# Substitutions in a nanobody against a TfoX/Sxy family protein

The target is a TfoX/Sxy family protein from Gammaproteobacteria.

Target sequence: MKLRDMKGLGPKTEQQLMAIGIQSPEDLKRIGAVPVFLQLQRTRGTAVSLNFLYALVGAIENKSWQEIAKTEKSRLIQELEGYKEFANHNQDGDSHFTW

Starting nanobody, numbered sequentially along the chain: QVQLVESGGGLVQAGGSLRLSCAVSGRTDGISKLGWFRQAPGKEREFVAGISRRRGTTYVADSAKGRFTISRDNAKNSVYLQMDSLKPEDTALYYCAALSFEPSETVGQRLLIFYWGQGTQVTVSS

Predicted structure:
Amino acid sequence: MKLRDMKGLGPKTEQQLMAIGIQSPEDLKRIGAVPVFLQLQRTRGTAVSLNFLYALVGAIENKSWQEIAKTEKSRLIQELEGYKEFANHNQDGDSHFTW
Amino acid sequence: QVQLVESGGGLVQAGGSLRLSCAVSGRTDGISKLGWFRQAPGKEREFVAGISRRRGTTYVADSAKGRFTISRDNAKNSVYLQMDSLKPEDTALYYCAALSFEPSETVGQRLLIFYWGQGTQVTVSS
Repeated sequence: MKLRDMKGLGPKTEQQLMAIGIQSPEDLKRIGAVPVFLQLQRTRGTAVSLNFLYALVGAIENKSWQEIAKTEKSRLIQELEGYKEFANHNQDGDSHFTW
Repeated sequence: QVQLVESGGGLVQAGGSLRLSCAVSGRTDGISKLGWFRQAPGKEREFVAGISRRRGTTYVADSAKGRFTISRDNAKNSVYLQMDSLKPEDTALYYCAALSFEPSETVGQRLLIFYWGQGTQVTVSS
């Protein structure tokens, strides 16, 4: 099963995910929709729509992005803000840092 | 993989203090940040505090600012959350978290990975 075969995803979304290292539905499920969305925002340098986050969640849950936006928006926004607070205060020149 | 094991949770009276510890092990070379989240019953997991790996820069969420202090001991591969002036609303399951940039199969890209511990319960009685 390919990323493009997941509900609400297609070849264009598959290409975007593979470009940041998400190679399979198993990768997407293991890493999670919110971390993947955050990675896309950091990598692309342009705003990535919240509809894309809803699509990623929908792909994992086998639901349309519209259904996710209707029923899970508040939860996802809160989760995303927590991840951003944690990630966005990295002051170490973070792009290549290792122990 | 990265393993995070929290300890130090418990029952404490309002106004009291607790110190949480998180032991970090496994493949830690990609870790850029360590931190703490919490989840109260019926609520979403929320960010509490973070510390950068290299420079030790700290950030504390507004709800805990002035009361909680995050610190680390690199020799022990541990991170700590000192919680003072505890309130009943601080009651939650506290999770250690790590943000890691790890090599991917895609050349020139690193995966942004979040690791979570199992959590340690903090209960603040009035």

All structures and effects on binding described here come from computational prediction, not from laboratory measurement.

## Trial 1: A98P

Does A98P, in CDR3, make the starting design, our first template, a better or a worse binder?

A far worse one, by prediction. Binder A98 only grazes target F86, yet with proline there the nanobody has no reliable placement on the target. Proline restricts the backbone and lacks an amide hydrogen, so it may distort the base of CDR3.

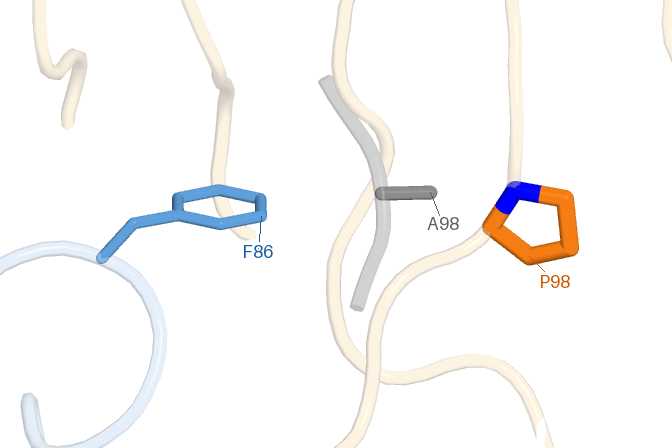
A98P beside target F86, with the old side chain in gray, the new one in orange and the target residue in blue. Only one of the repeated predictions is pictured each time, with dashes for its possible hydrogen bonds; the discussion ignores those that don't recur across predictions.

## Trial 2: Q109I

Would the CDR3 variant Q109I outcompete the template for the target?

Yes, it is predicted to. Both side chains rest against target I20, but isoleucine is probably the better match for that nonpolar partner. Contacts also appear elsewhere: binder F101 with target R42, binder T106 with target Q23, and binder V107 with target A19. Q109I is carried forward into the template.

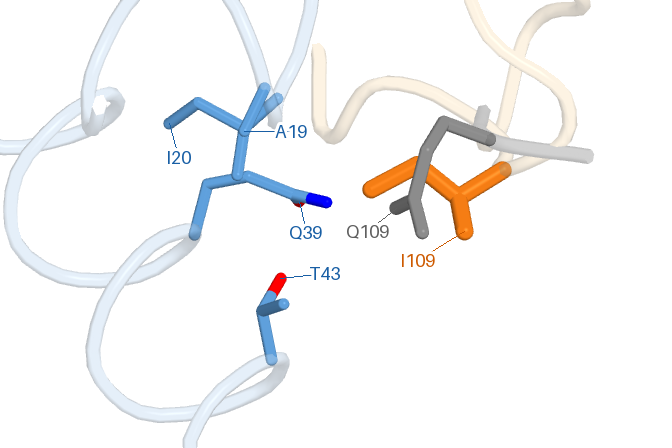
Q109I with target A19, I20, Q39 and T43.

## Trial 3: A97D

True or false: the CDR3 variant A97D would outperform the template in binding the target.

False; it is expected to underperform by a wide margin. Binder A97 sits against target F86, whereas the aspartate variant finds no convincing binding position. The likely cost is burying a negative charge against an aromatic ring.

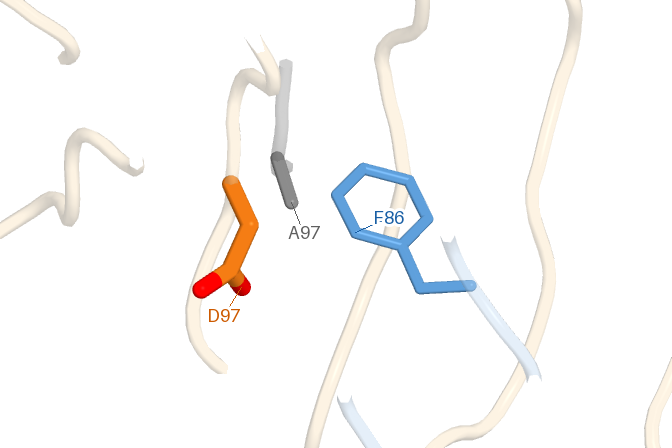
A97D with target F86.

## Trial 4: L34T

Is the version with L34T, in CDR1, a better binder than the template?

No, they are predicted to be on par. Leucine and threonine both merely brush target F86, which may be why a smaller, more polar side chain changes little. The template keeps L34.

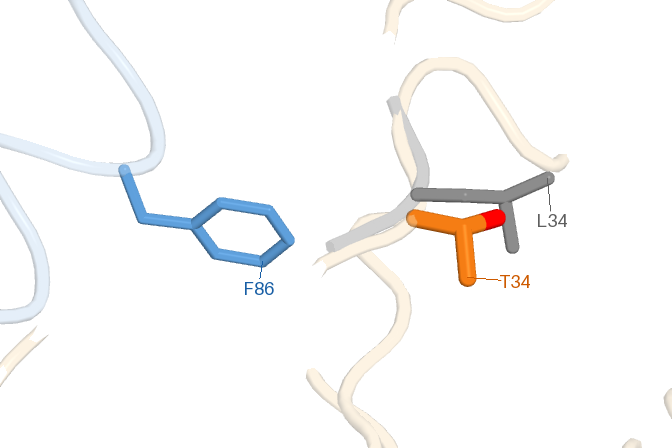
L34T with target F86.

## Trial 5: G35L

Would G35L, in CDR1, be a step backward for this binder?

Yes, predicted binding worsens sharply. Binder G35 lies just within reach of target F86, and with leucine no dependable complex emerges. Glycine has no side chain, so it may leave room for the target's ring that leucine would fill.

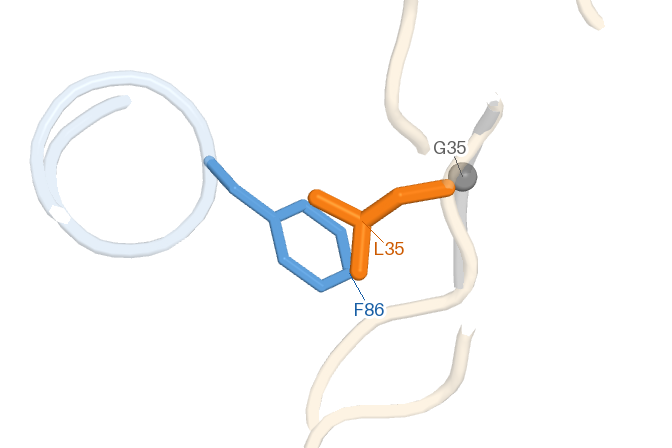
G35L with target F86, the variant laid onto the earlier design's pose.

## Trial 6: V107I

Does V107I, in CDR3, make this a better or a worse binder?

Neither; modelled binding stays comparable. Binder V107 lies against target A19, I20 and G21, while isoleucine holds no steady contact. Packing of binder F101 on target R42 and binder T106 on target Q23 also disappears, though binder L111 now meets target I31. These contacts alone do not explain the tie. V107 stays in the template.

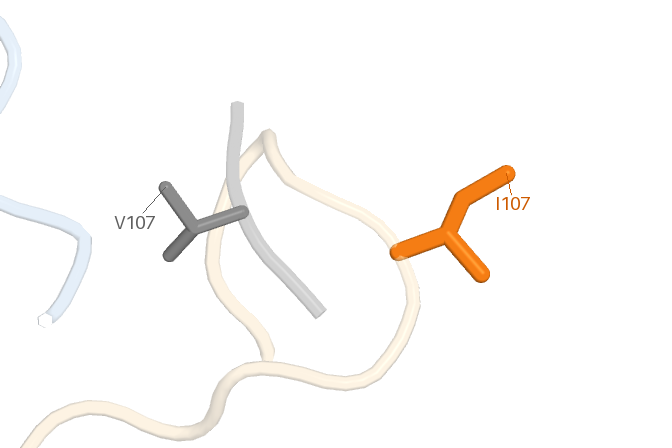
V107I, the old binder laid onto the new pose, with no target residue close enough to be drawn.

## Trial 7: A97K

Would the CDR3 variant A97K outcompete the template for the target?

No, it is predicted to lose heavily. Alanine's contact with target F86 gives way to an uncertain placement of the whole nanobody. Both charges now fail here, which suggests that the site needs something small and nonpolar.

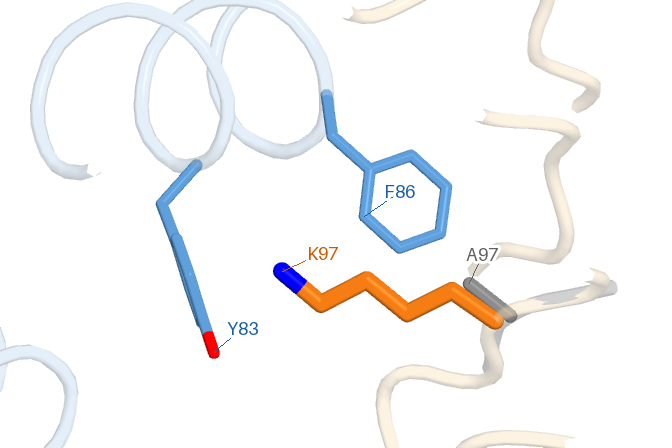
A97K with target Y83 and F86, the variant laid onto the earlier design's pose.

## Trial 8: S104L

True or false: the CDR3 variant S104L would bind the target better than the template does.

False; its computed binding is far worse. Serine hardly reaches target G21, while leucine settles against it. Binder F47 gains target G82 and binder L111 gains target I31, but binder T106 and V107 lose their packing on target Q23 and A19, respectively. The bulkier residue may shift the loop, although similar losses are tolerated in trial 6, so the size of the drop is unexplained.

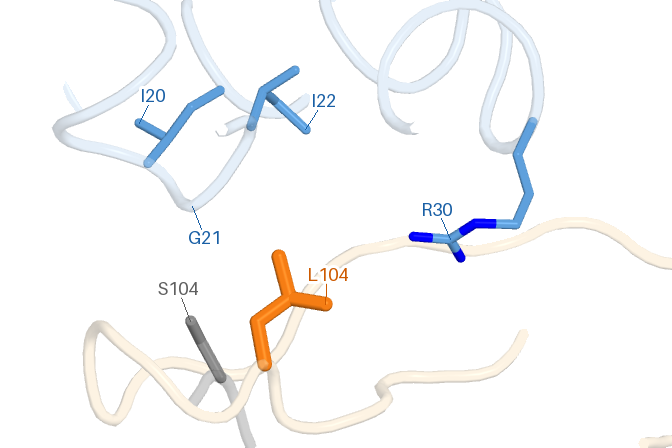
S104L with target I20, G21, I22 and R30.

## Trial 9: F101S

Is the version with F101S, in CDR3, a better binder than the template?

No, the prediction puts them level. Binder F101 lies against target R42 and F97, while serine only skims the latter. Binder T106 loses its packing on target Q23, and binder V107 loses target A19 and G21. New contacts of binder F47 with target G82 and binder L111 with target I31 may compensate. The ring appears dispensable, though the template retains it.

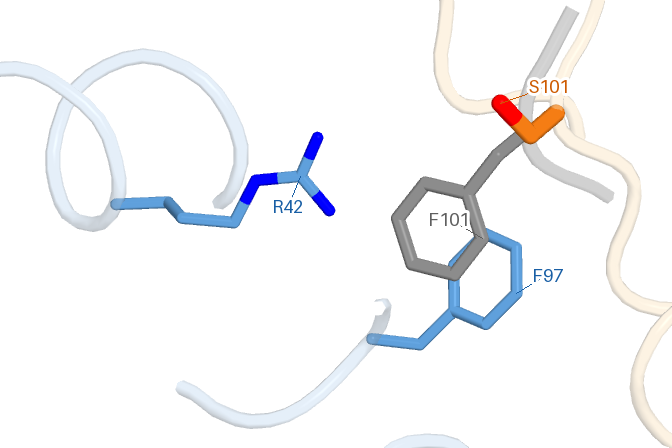
F101S with target R42 and F97.

## Trial 10: T57Q

Would T57Q, in CDR2, be a step backward for this binder?

No, in predicted binding it is more like standing still. Threonine and glutamine both rest against target N90, and either polar side chain seems a reasonable neighbour for its amide. The substitution is not carried forward.

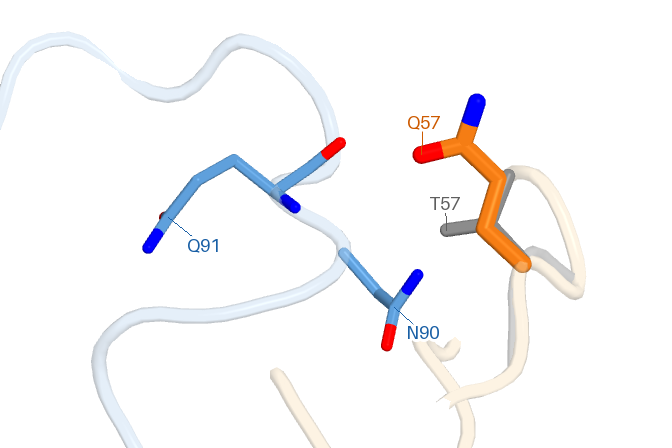
T57Q with target N90 and Q91.

## Trial 11: G35S

Does G35S, in CDR1, turn the template into a better or a worse binder?

A much worse one, according to the prediction. Glycine's glancing contact with target F86 is again replaced by an unreliable complex. Since even serine fails, the space may be very tight, or the binder's backbone may depend on glycine here.

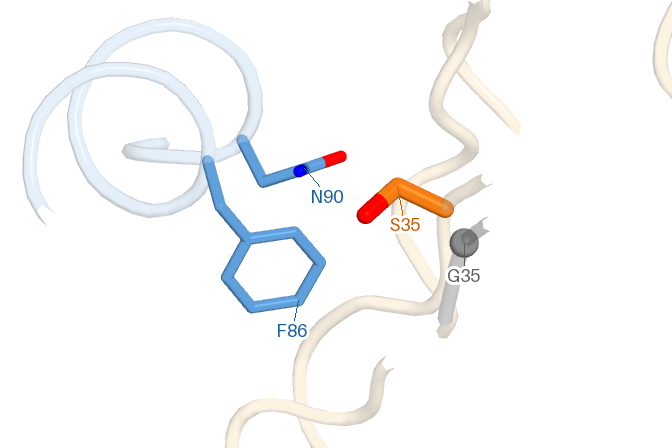
G35S with target F86 and N90.

## Trial 12: I109N

Would the CDR3 variant I109N outcompete the template for the target?

No, it is expected to lose. Binder I109 leans on target I20, whereas asparagine makes no lasting target contact. A plausible reading of all three residues tried here is that glutamine has the reach, isoleucine adds a nonpolar match, and the short, polar asparagine offers neither.

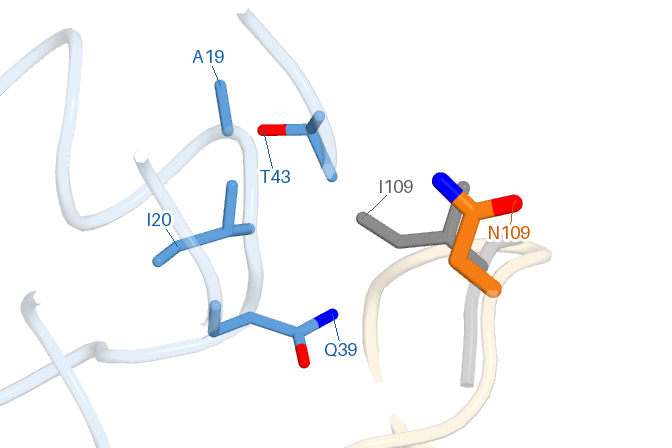
I109N with target A19, I20, Q39 and T43.

## Trial 13: I113Y

True or false: the CDR3 variant I113Y would outperform the template in binding the target.

False; it is predicted to fall far short. Binder I113 meets target I31, but tyrosine finds no steady partner. Binder T106 also loses its hydrogen bond and packing with target Q23, and binder V107 leaves target G21. The large ring probably cannot fit where isoleucine does and displaces the loop.

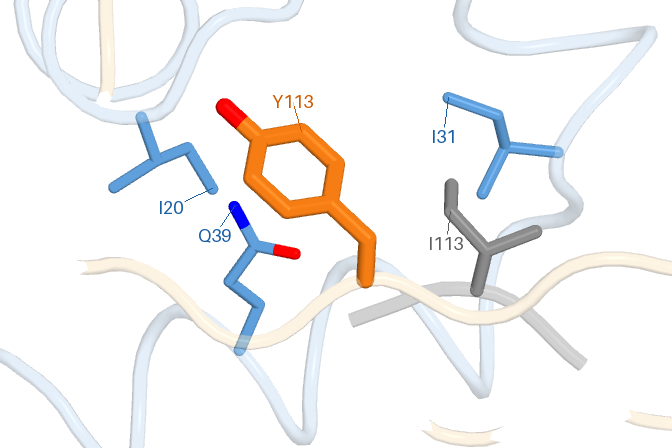
I113Y with target I20, I31 and Q39.

## Trial 14: L99N

Is the version with L99N, in CDR3, a better binder than the template?

No, it is modelled as a far poorer one. Binder L99 covers target F86 and A87, and the asparagine variant has no trustworthy bound arrangement. Asparagine is roughly similar in shape, so the likely problem is a polar amide on a nonpolar patch.

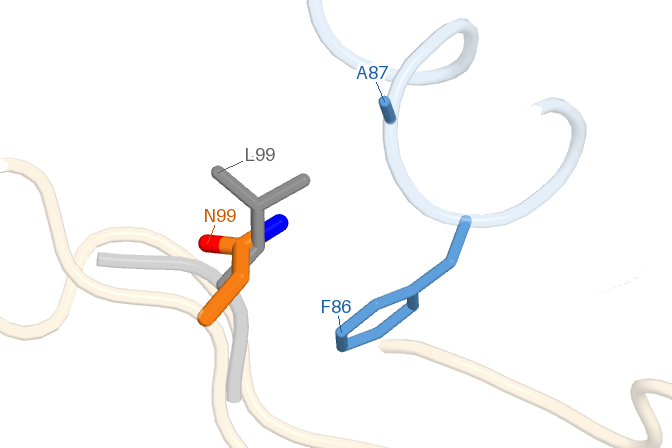
L99N with target F86 and A87.

## Trial 15: L99I

Would L99I, at the same CDR3 position, be a step backward?

No, predicted binding holds about steady. Isoleucine keeps leucine's contacts with target F86 and A87, though binder F101 loses target R42. Together with L99N, this suggests that nonpolar character matters more here than where the side chain branches. The template keeps L99.

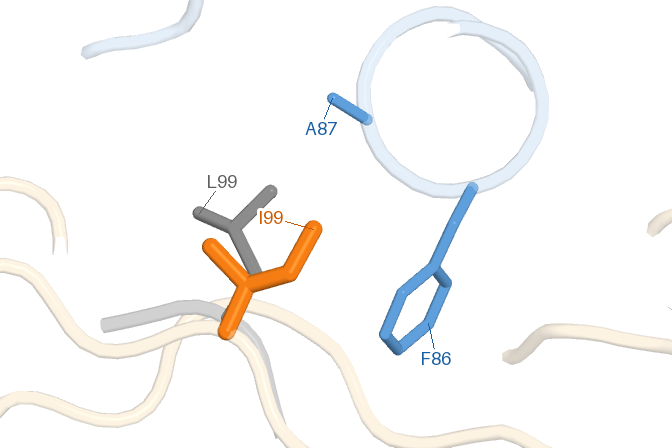
L99I with target F86 and A87.

## Trial 16: F114W

Does F114W, in CDR3, make for a better or a worse binder?

A far worse one, as computed. Binder F114 nestles among target P35, L38, Y83 and F86, and tryptophan keeps all but L38. Binder F37 gains target Y83, and binder L111 gains target I20 and Q39. However, binder K33 loses its hydrogen bond to the backbone of target H89, and binder T106 loses both its hydrogen bond and packing with target Q23. The larger ring may push the interface out of alignment.

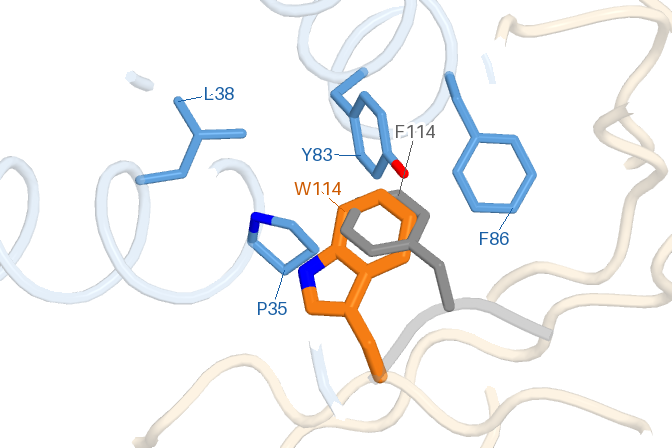
F114W with target P35, L38, Y83 and F86.

## Trial 17: L112M

Would the CDR3 variant L112M outcompete the template for the target?

Yes, the prediction is that it would. The residue's backbone hydrogen bond to target Q39 remains, while its packing moves from target Q39 to target W99. Methionine's flexible, sulfur-bearing chain plausibly suits that aromatic ring. Binder Y59 also gains packing on target F86 and a hydrogen bond to its backbone, and binder F101 reaches target H96. L112M joins the template.

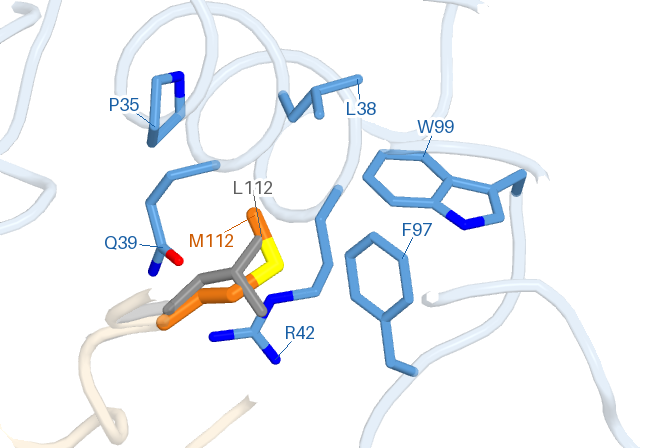
L112M with target P35, L38, Q39, R42, F97 and W99.

## The final design

The best design carries Q109I and L112M. It is predicted to bind far better than the starting nanobody, with a confidently modelled interface.

Final sequence: QVQLVESGGGLVQAGGSLRLSCAVSGRTDGISKLGWFRQAPGKEREFVAGISRRRGTTYVADSAKGRFTISRDNAKNSVYLQMDSLKPEDTALYYCAALSFEPSETVGIRLMIFYWGQGTQVTVSS

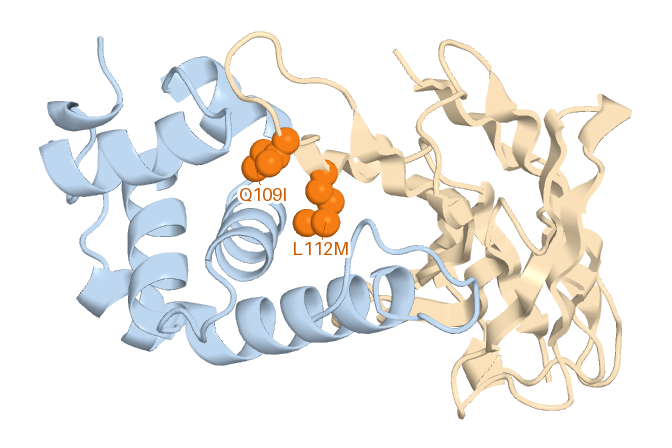
The whole final complex, with the target in pale blue, the binder in pale orange and the side chains that differ from the start as orange spheres.

## What this target wants from a binder

The predictions favor a close, nonpolar fit around target F86. On the binder, that means glycine at 35, a small alanine at 97, leucine or isoleucine at 99, and phenylalanine at 114. Further CDR3 contacts favor isoleucine at 109 against target I20, methionine at 112 against target W99, and isoleucine at 113 against target I31.

Other modelled contacts are untested by substitution. Binder F37, F47, Y59 and W116 add aromatic packing along the target helix bearing Y83 and F86. Binder K33, S52, R54 and R55 make polar contacts with the target loop from H89 to D94, and binder T106 hydrogen-bonds to target Q23.

Binder positions 34, 57, 101 and 107 each tolerate the one substitution tried, without clear gain. The predictions argue against a side chain at binder position 35, charge at 97, proline at 98, asparagine at 99 or 109, leucine at 104, and bulkier replacements such as tyrosine at 113 or tryptophan at 114.